The target is a putative pterin-4-alpha-carbinolamine dehydratase.

Target sequence: MTEKLSDETRRTVLQPLLESGWELAEDQDAMHKTFEFDNFVEAFGWMTRVAIWAEKWDHHPEWDNVYKTVNVTLTTHDADGLTTLDAKLARKMDGLYGTEKD

Starting binder sequence: GKDMKNLSDDEIEKLFAKEMKLILKEFKEAGIDPKDAKKKVIAAIKKNLKSGAFSKFFGSQAKIFSKTFKEAMKDFKKLVKKKKQ

Folding the sequences together gives this model.
Amino acid sequence: MTEKLSDETRRTVLQPLLESGWELAEDQDAMHKTFEFDNFVEAFGWMTRVAIWAEKWDHHPEWDNVYKTVNVTLTTHDADGLTTLDAKLARKMDGLYGTEKD
Amino acid sequence: GKDMKNLSDDEIEKLFAKEMKLILKEFKEAGIDPKDAKKKVIAAIKKNLKSGAFSKFFGSQAKIFSKTFKEAMKDFKKLVKKKKQ
């Protein structure tokens, strides 16, 4: 199975995500980001597009949606921490978010 | 963008049409058959409709959503069938 990121690999993998607004949790090996949309339809559409990739990769986020705001937490429970699957999904979330703003 | 509360039916329909096109494009990007895409979108909607406030909002807009999805799928199927050069 996918393993928890090592301390060295962690810095390389996570740095670009931290620069794009992801934040490391203090009490869990996880990362968070809040995505804001102009309306619920766009938030729903973005969540649906992310869900396509989450299902394809068999890796699903912990998230909630209130109106036009989506709060996301990524971690890999089987690894008890962040893995490359979390980073991959985070990058997809950021990329799809960019296309909503277009 | 505008608050959904203040949007007309035509504006809501346009927003759903835009998002449906993006969703179908993403299924194509992911390599999922258009037939399977319809099934997966419906399953995802049903799954999300069971959750609280999301279910209440989406239920009130279900007619617009279903109409715009059906139309977007017809346009996508025509485009694939006609093959552009």

All structures and binding effects here are predictions from scoring modelled interfaces, not measurements.

Trial 1. What does Glu26→Asp/Ala30→Ile/Phe69→Leu do to the starting binder?

Prediction: The effect is positive, and this design becomes the incumbent. In the binder's first helix, the shorter Asp26 keeps the salt bridge to target Arg49 but gives up its predecessor's packing and hydrogen bond. Ile30 lies against target Trp53 and Lys56, plausibly burying more nonpolar surface than alanine. Position 69 has no steady contact either way.

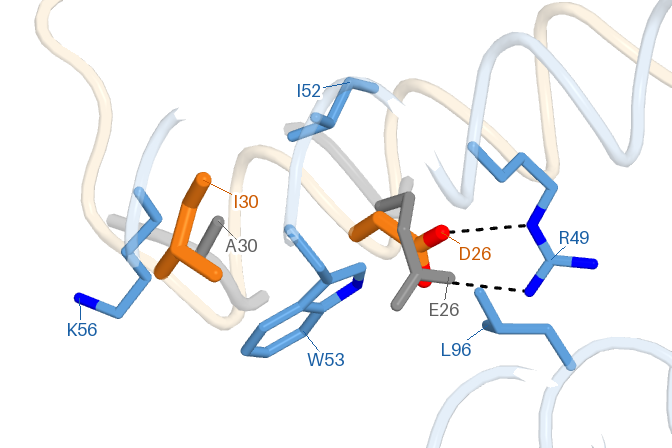
Glu26→Asp/Ala30→Ile near target Arg49, Ile52, Trp53 and Lys56, with old side chains gray, new ones orange and target residues blue. Here and below, any dashes link polar atoms that lie close in one sampled model; the discussion ignores those that don't recur across predictions.

Trial 2. How does Glu29→Leu/Phe58→Asp compare with the incumbent?

Prediction: It is inferior by the score and is dropped. Binder Glu29 rested on target Trp53, and loop residue Phe58 on target Phe44. Neither replacement holds a contact, and a charged aspartate is probably a poor partner for an aromatic ring.

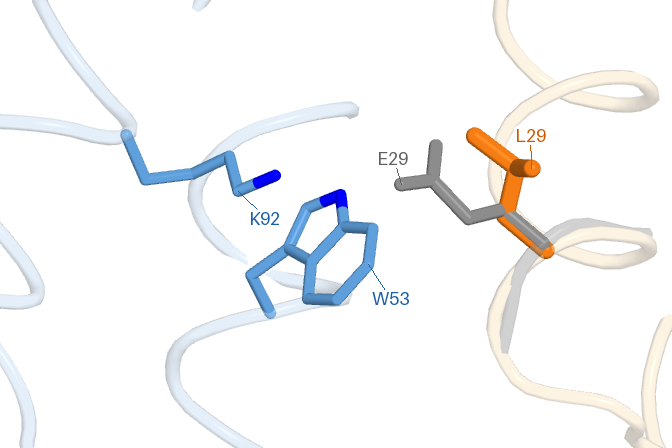
Glu29→Leu with target Trp53 and Lys92.

Trial 3. What follows from Asp26→Asn/Phe54→Leu?

Prediction: The effect is negative, so the incumbent stays. Neutral Asn26 hydrogen-bonds to target Trp53 but cannot form the salt bridge with Arg49. In a binder loop, Leu54 loses the phenylalanine's contacts with target Phe40, Phe44 and Met47, and the pose shifts. Either loss could be responsible.

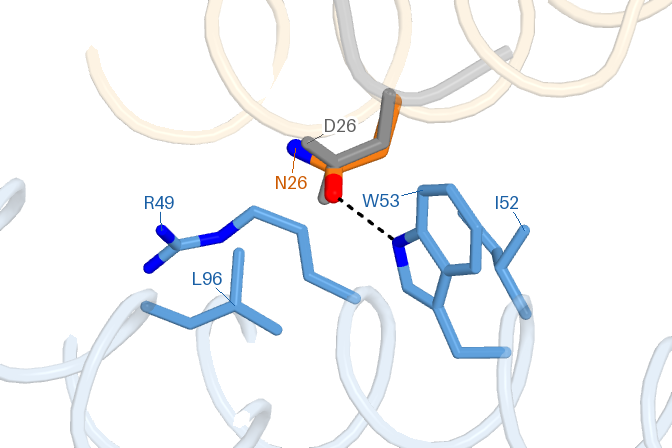
Asp26→Asn near target Arg49, Ile52 and Trp53.

Trial 4. How does Asn48→Tyr/Ala62→Met fare?

Prediction: It should strengthen binding, and both substitutions are kept. Asn48, in the binder's second helix, only grazed target Trp63. In a shifted pose, Tyr48 meets target Phe40 and Phe44 and hydrogen-bonds to Asn65, suggesting that a ring with a polar tip suits this spot. Binder Met62 just brushes target Asp64.

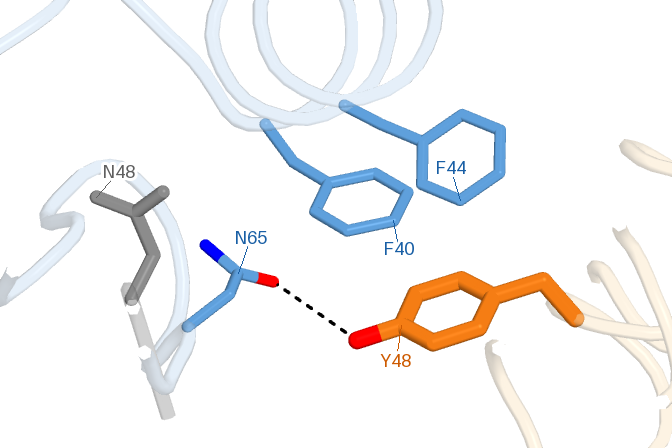
Asn48→Tyr with target Phe40, Phe44 and Asn65, the old binder laid onto the new pose.

Trial 5. What is the effect of Phe16→Met/Leu49→Tyr?

Prediction: The pair is expected to weaken binding and is discarded. Binder Phe16 spanned target Val41 and Phe44, whereas methionine reaches only Val41. Tyr49 loses the leucine's contact with target Phe40. The pose moves, and thinner coverage of this hydrophobic patch is a likely cost.

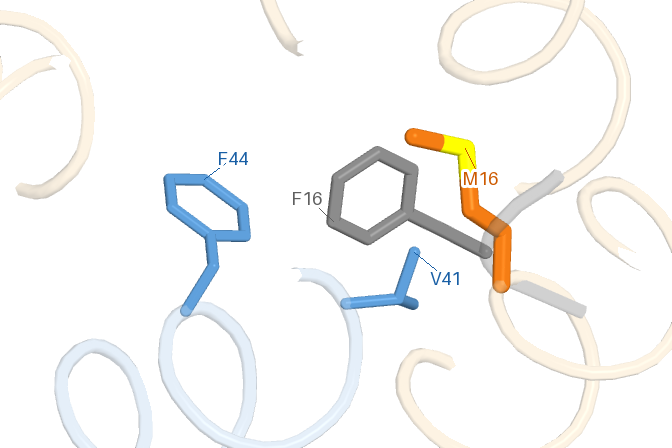
Phe16→Met beside target Val41 and Phe44.

Trial 6. Where does Glu19→His/Asp26→Phe/Phe54→Leu rank?

Prediction: It is far inferior by the score, and the incumbent stands. Binder Glu19 lay against target Val41, Glu42 and Gly45, Asp26 paired with target Arg49, and Phe54 touched target Phe40 and Val66. The variant cannot be placed reliably on the target, so there are no new contacts to explain the result.

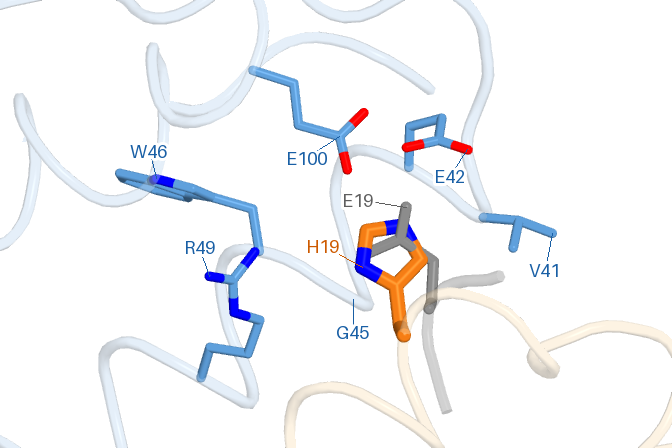
Glu19→His near target Val41, Glu42, Gly45 and Glu100.

Trial 7. What happens with Met73→His/Lys74→Ala?

Prediction: The effect is positive, giving a new incumbent. In the binder's third helix, His73 keeps the methionine's contact with target Ala51 and adds packing and a hydrogen bond with Thr48, whose hydroxyl plausibly suits a polar ring. As the pose shifts, binder Leu69 reaches target Met47 and binder Phe76 reaches target Ile52. Position 74 has no lasting contact before or after.

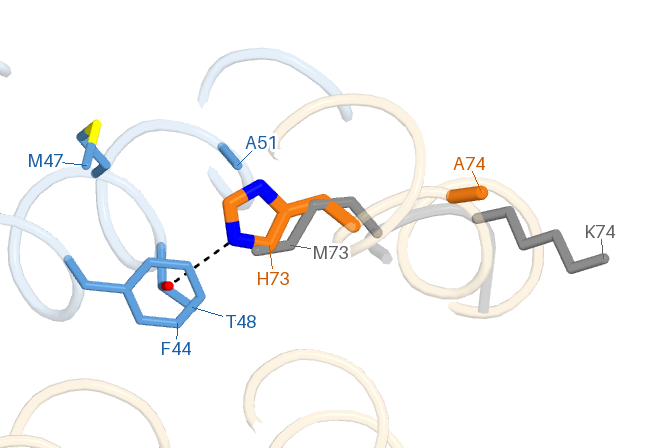
Met73→His/Lys74→Ala near target Phe44, Met47, Thr48 and Ala51.

Trial 8. How does Phe27→Met/Ile30→Asp compare?

Prediction: The effect is strongly negative, and neither substitution is kept. Binder Met27 still touches target Ile52. Asp30 keeps contact with target Trp53 and gains a salt bridge to Lys56, but loses the isoleucine's hold on Ile52 in a shifted pose. Nonpolar coverage may matter more here than an added charge pair.

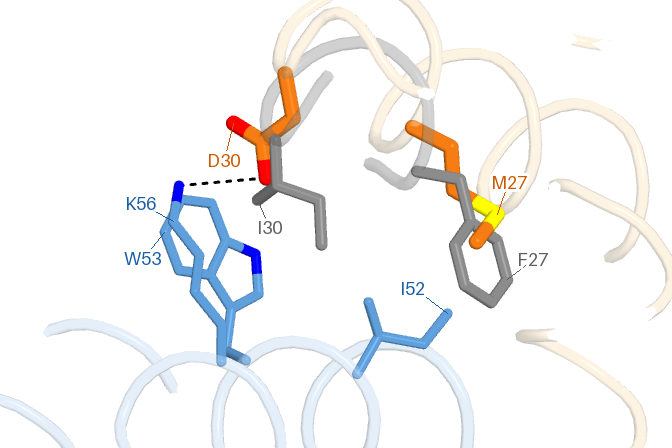
Phe27→Met/Ile30→Asp against target Ile52, Trp53 and Lys56.

Trial 9. What does Ile45→Trp/Ser66→Gly/Lys77→Met do?

Prediction: It is expected to weaken binding greatly and is set aside. Binder Trp45 stays on target Phe44 and adds a hydrogen bond to Thr48. However, Gly66 loses the serine's hydrogen bond to the backbone of target Trp63, and Met77 leaves target Glu55. The pose shifts and other hydrophobic contacts lapse, perhaps because of the tryptophan's bulk.

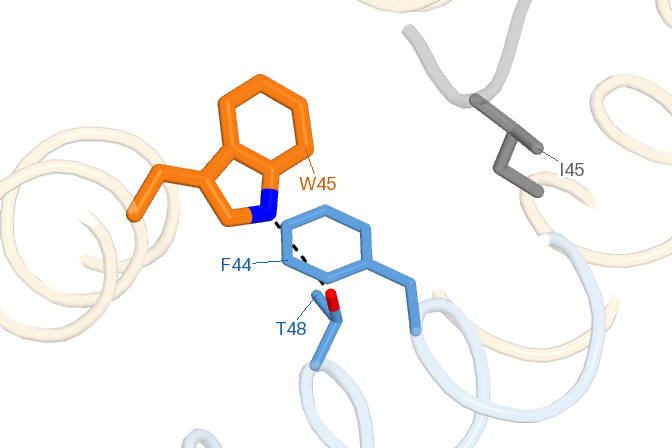
Ile45→Trp with target Phe44 and Thr48, the old binder laid onto the new pose.

Trial 10. How does Glu19→Asp/Glu29→Asp/Ile30→Tyr fare?

Prediction: The variant is far inferior by the score, leaving the incumbent in place. In a shifted pose, binder Asp19 loses target Val41 and Glu42, Asp29 loses target Trp53, and Tyr30 retains Lys56 but not Ile52 or Trp53. The longer glutamates and branched isoleucine seem to fit this target helix more closely.

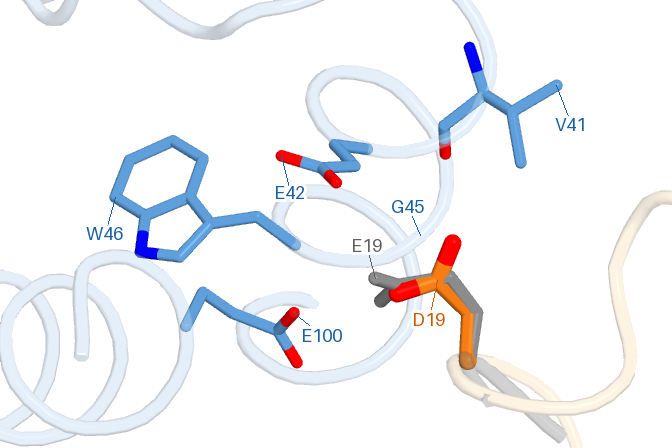
Glu19→Asp near target Val41, Glu42, Gly45 and Glu100.

Trial 11. What follows from Phe65→Thr/Ser66→Gln/Lys84→Asn?

Prediction: The set should strengthen binding and is carried forward. Like the serine, binder Gln66 hydrogen-bonds to the backbone of target Trp63, but it adds a backbone-to-backbone bond there and leans on Glu62. This probably helps secure the target's exposed strand. Binder Thr65 newly skims target Trp63 and Asp64, while position 84 remains without a steady partner.

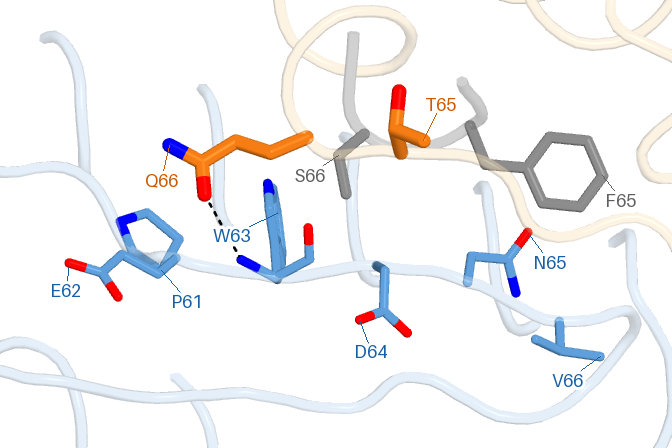
Phe65→Thr/Ser66→Gln along target Glu62, Trp63, Asp64 and Asn65.

Trial 12. What is the effect of Lys18→Glu/Lys77→Arg?

Prediction: It is negative, and the incumbent holds. Binder Arg77 adds a salt bridge to the existing contact with target Glu55, but Glu18 loses the lysine's hydrogen bond to the backbone of target Glu100. Placing a negative charge near the target's acidic tail may outweigh the gain.

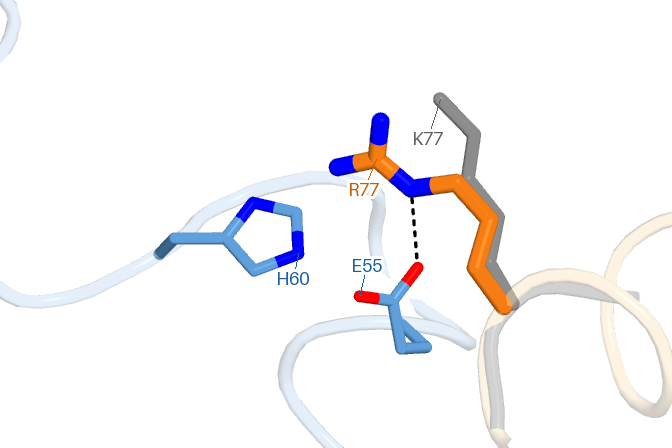
Lys77→Arg with target Glu55 and His60.

Trial 13. Where does Phe27→His/Ile64→Met rank?

Prediction: It is far inferior by the score and is dropped. Binder His27 still meets target Ile52, and Met64 preserves both packing and the backbone hydrogen bond with target Asn65. These contacts do not explain the fall, although a more polar ring beside Ile52 could contribute.

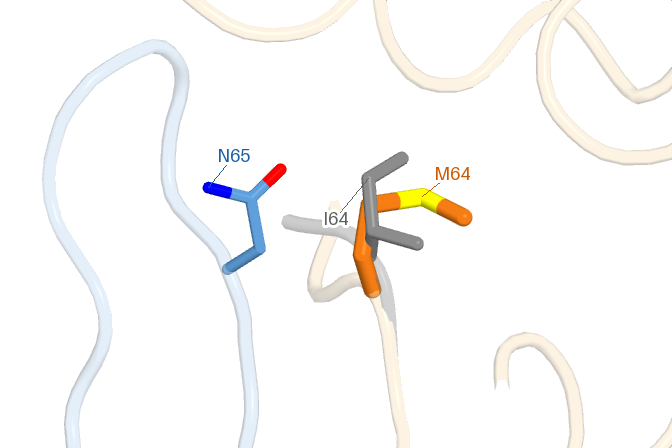
Ile64→Met beside target Asn65.

Trial 14. What happens with Met4→Gly/Tyr48→Ile/Val80→Ile?

Prediction: Binding is expected to weaken sharply, so the incumbent remains. Binder Gly4 has no side chain to replace the methionine on target Phe40. Ile48 keeps target Phe44 but cannot make the tyrosine's hydrogen bond to Asn65, and Ile80 loses the valine's contacts with target Glu55 and Lys56. With the pose also shifting, no single cause stands out.

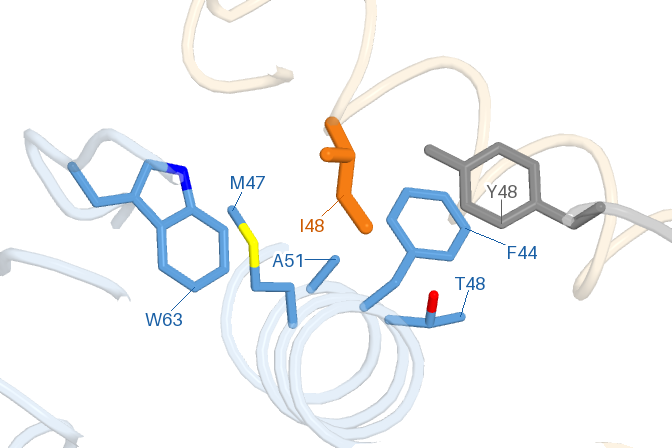
Tyr48→Ile near target Phe44, Met47 and Trp63, the old binder laid onto the new pose.

Trial 15. How does Met4→Tyr/Lys78→Glu compare?

Prediction: It is superior by the score and becomes the incumbent. In the binder's N-terminal loop, Tyr4 takes over the contact with target Phe40, possibly benefiting from ring-to-ring packing. Binder Leu69 also gains target Phe44. Position 78 has no steady contact in either form, though an indirect contribution is possible.

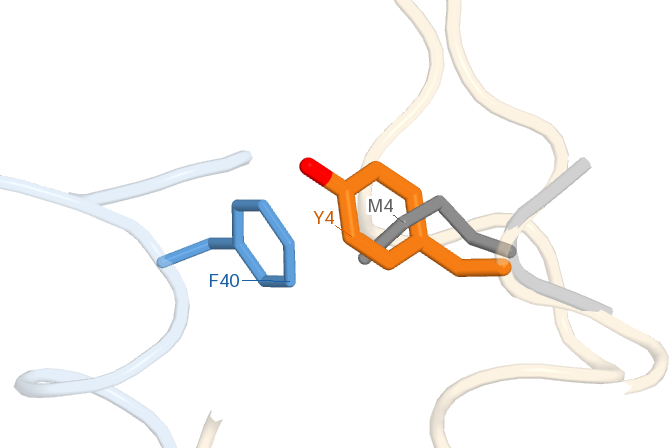
Met4→Tyr against target Phe40.

Trial 16. What does Leu22→Ala/Phe27→Leu/Lys56→Glu do?

Prediction: The effect is negative, and the variant is not kept. Binder Ala22 and Leu27 still touch target Arg49 and Ile52 respectively, but these smaller side chains probably bury less surface. Binder Glu56 loses the lysine's faint contact with target Tyr67.

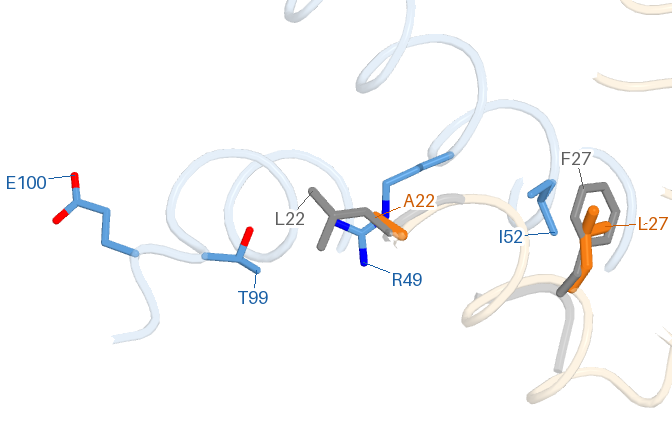
Leu22→Ala/Phe27→Leu near target Arg49 and Ile52.

The best design comes from trial 15 and carries the substitutions of trials 1, 4, 7, 11 and 15. It is far superior to the start by the score, with a confidently predicted interface.

Final sequence: GKDYKNLSDDEIEKLFAKEMKLILKDFKEIGIDPKDAKKKVIAAIKKYLKSGAFSKFFGSQMKITQKTLKEAHADFKELVKKKNQ

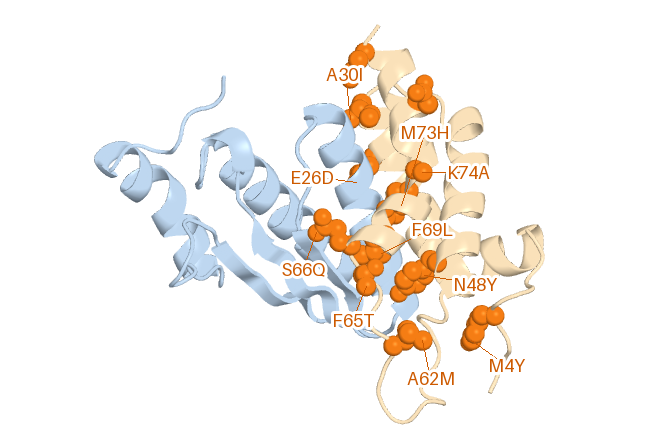
The final complex, with the target pale blue, the binder pale orange and side chains that differ from the start as orange spheres.

Because substitutions came in groups, the lessons for single positions are inferences. The predictions favor broad hydrophobic coverage of the target helix running from Phe40 to Lys56. Binder Tyr4, Phe16, Ile45, Tyr48, Phe54 and Leu69 cover target Phe40, Val41 and Phe44, while binder Phe27, Ile30 and Phe76 gather around target Ile52.

They also favor well-placed polar groups on the binder: an acid at 26 for target Arg49, a hydrogen-bonding ring at 73 for target Thr48, tyrosine at 48 for target Asn65, and lysine at 18 for the acidic tail. Binder Ile64 and Gln66 supply backbone hydrogen bonds to the target strand at Asn65 and Trp63.

The predictions argue against replacing binder Phe27 or Phe54, shortening the glutamates at 19 and 29, or trading nonpolar packing for charge. In these trials, a new salt bridge does not rescue a design that gives up contacts elsewhere.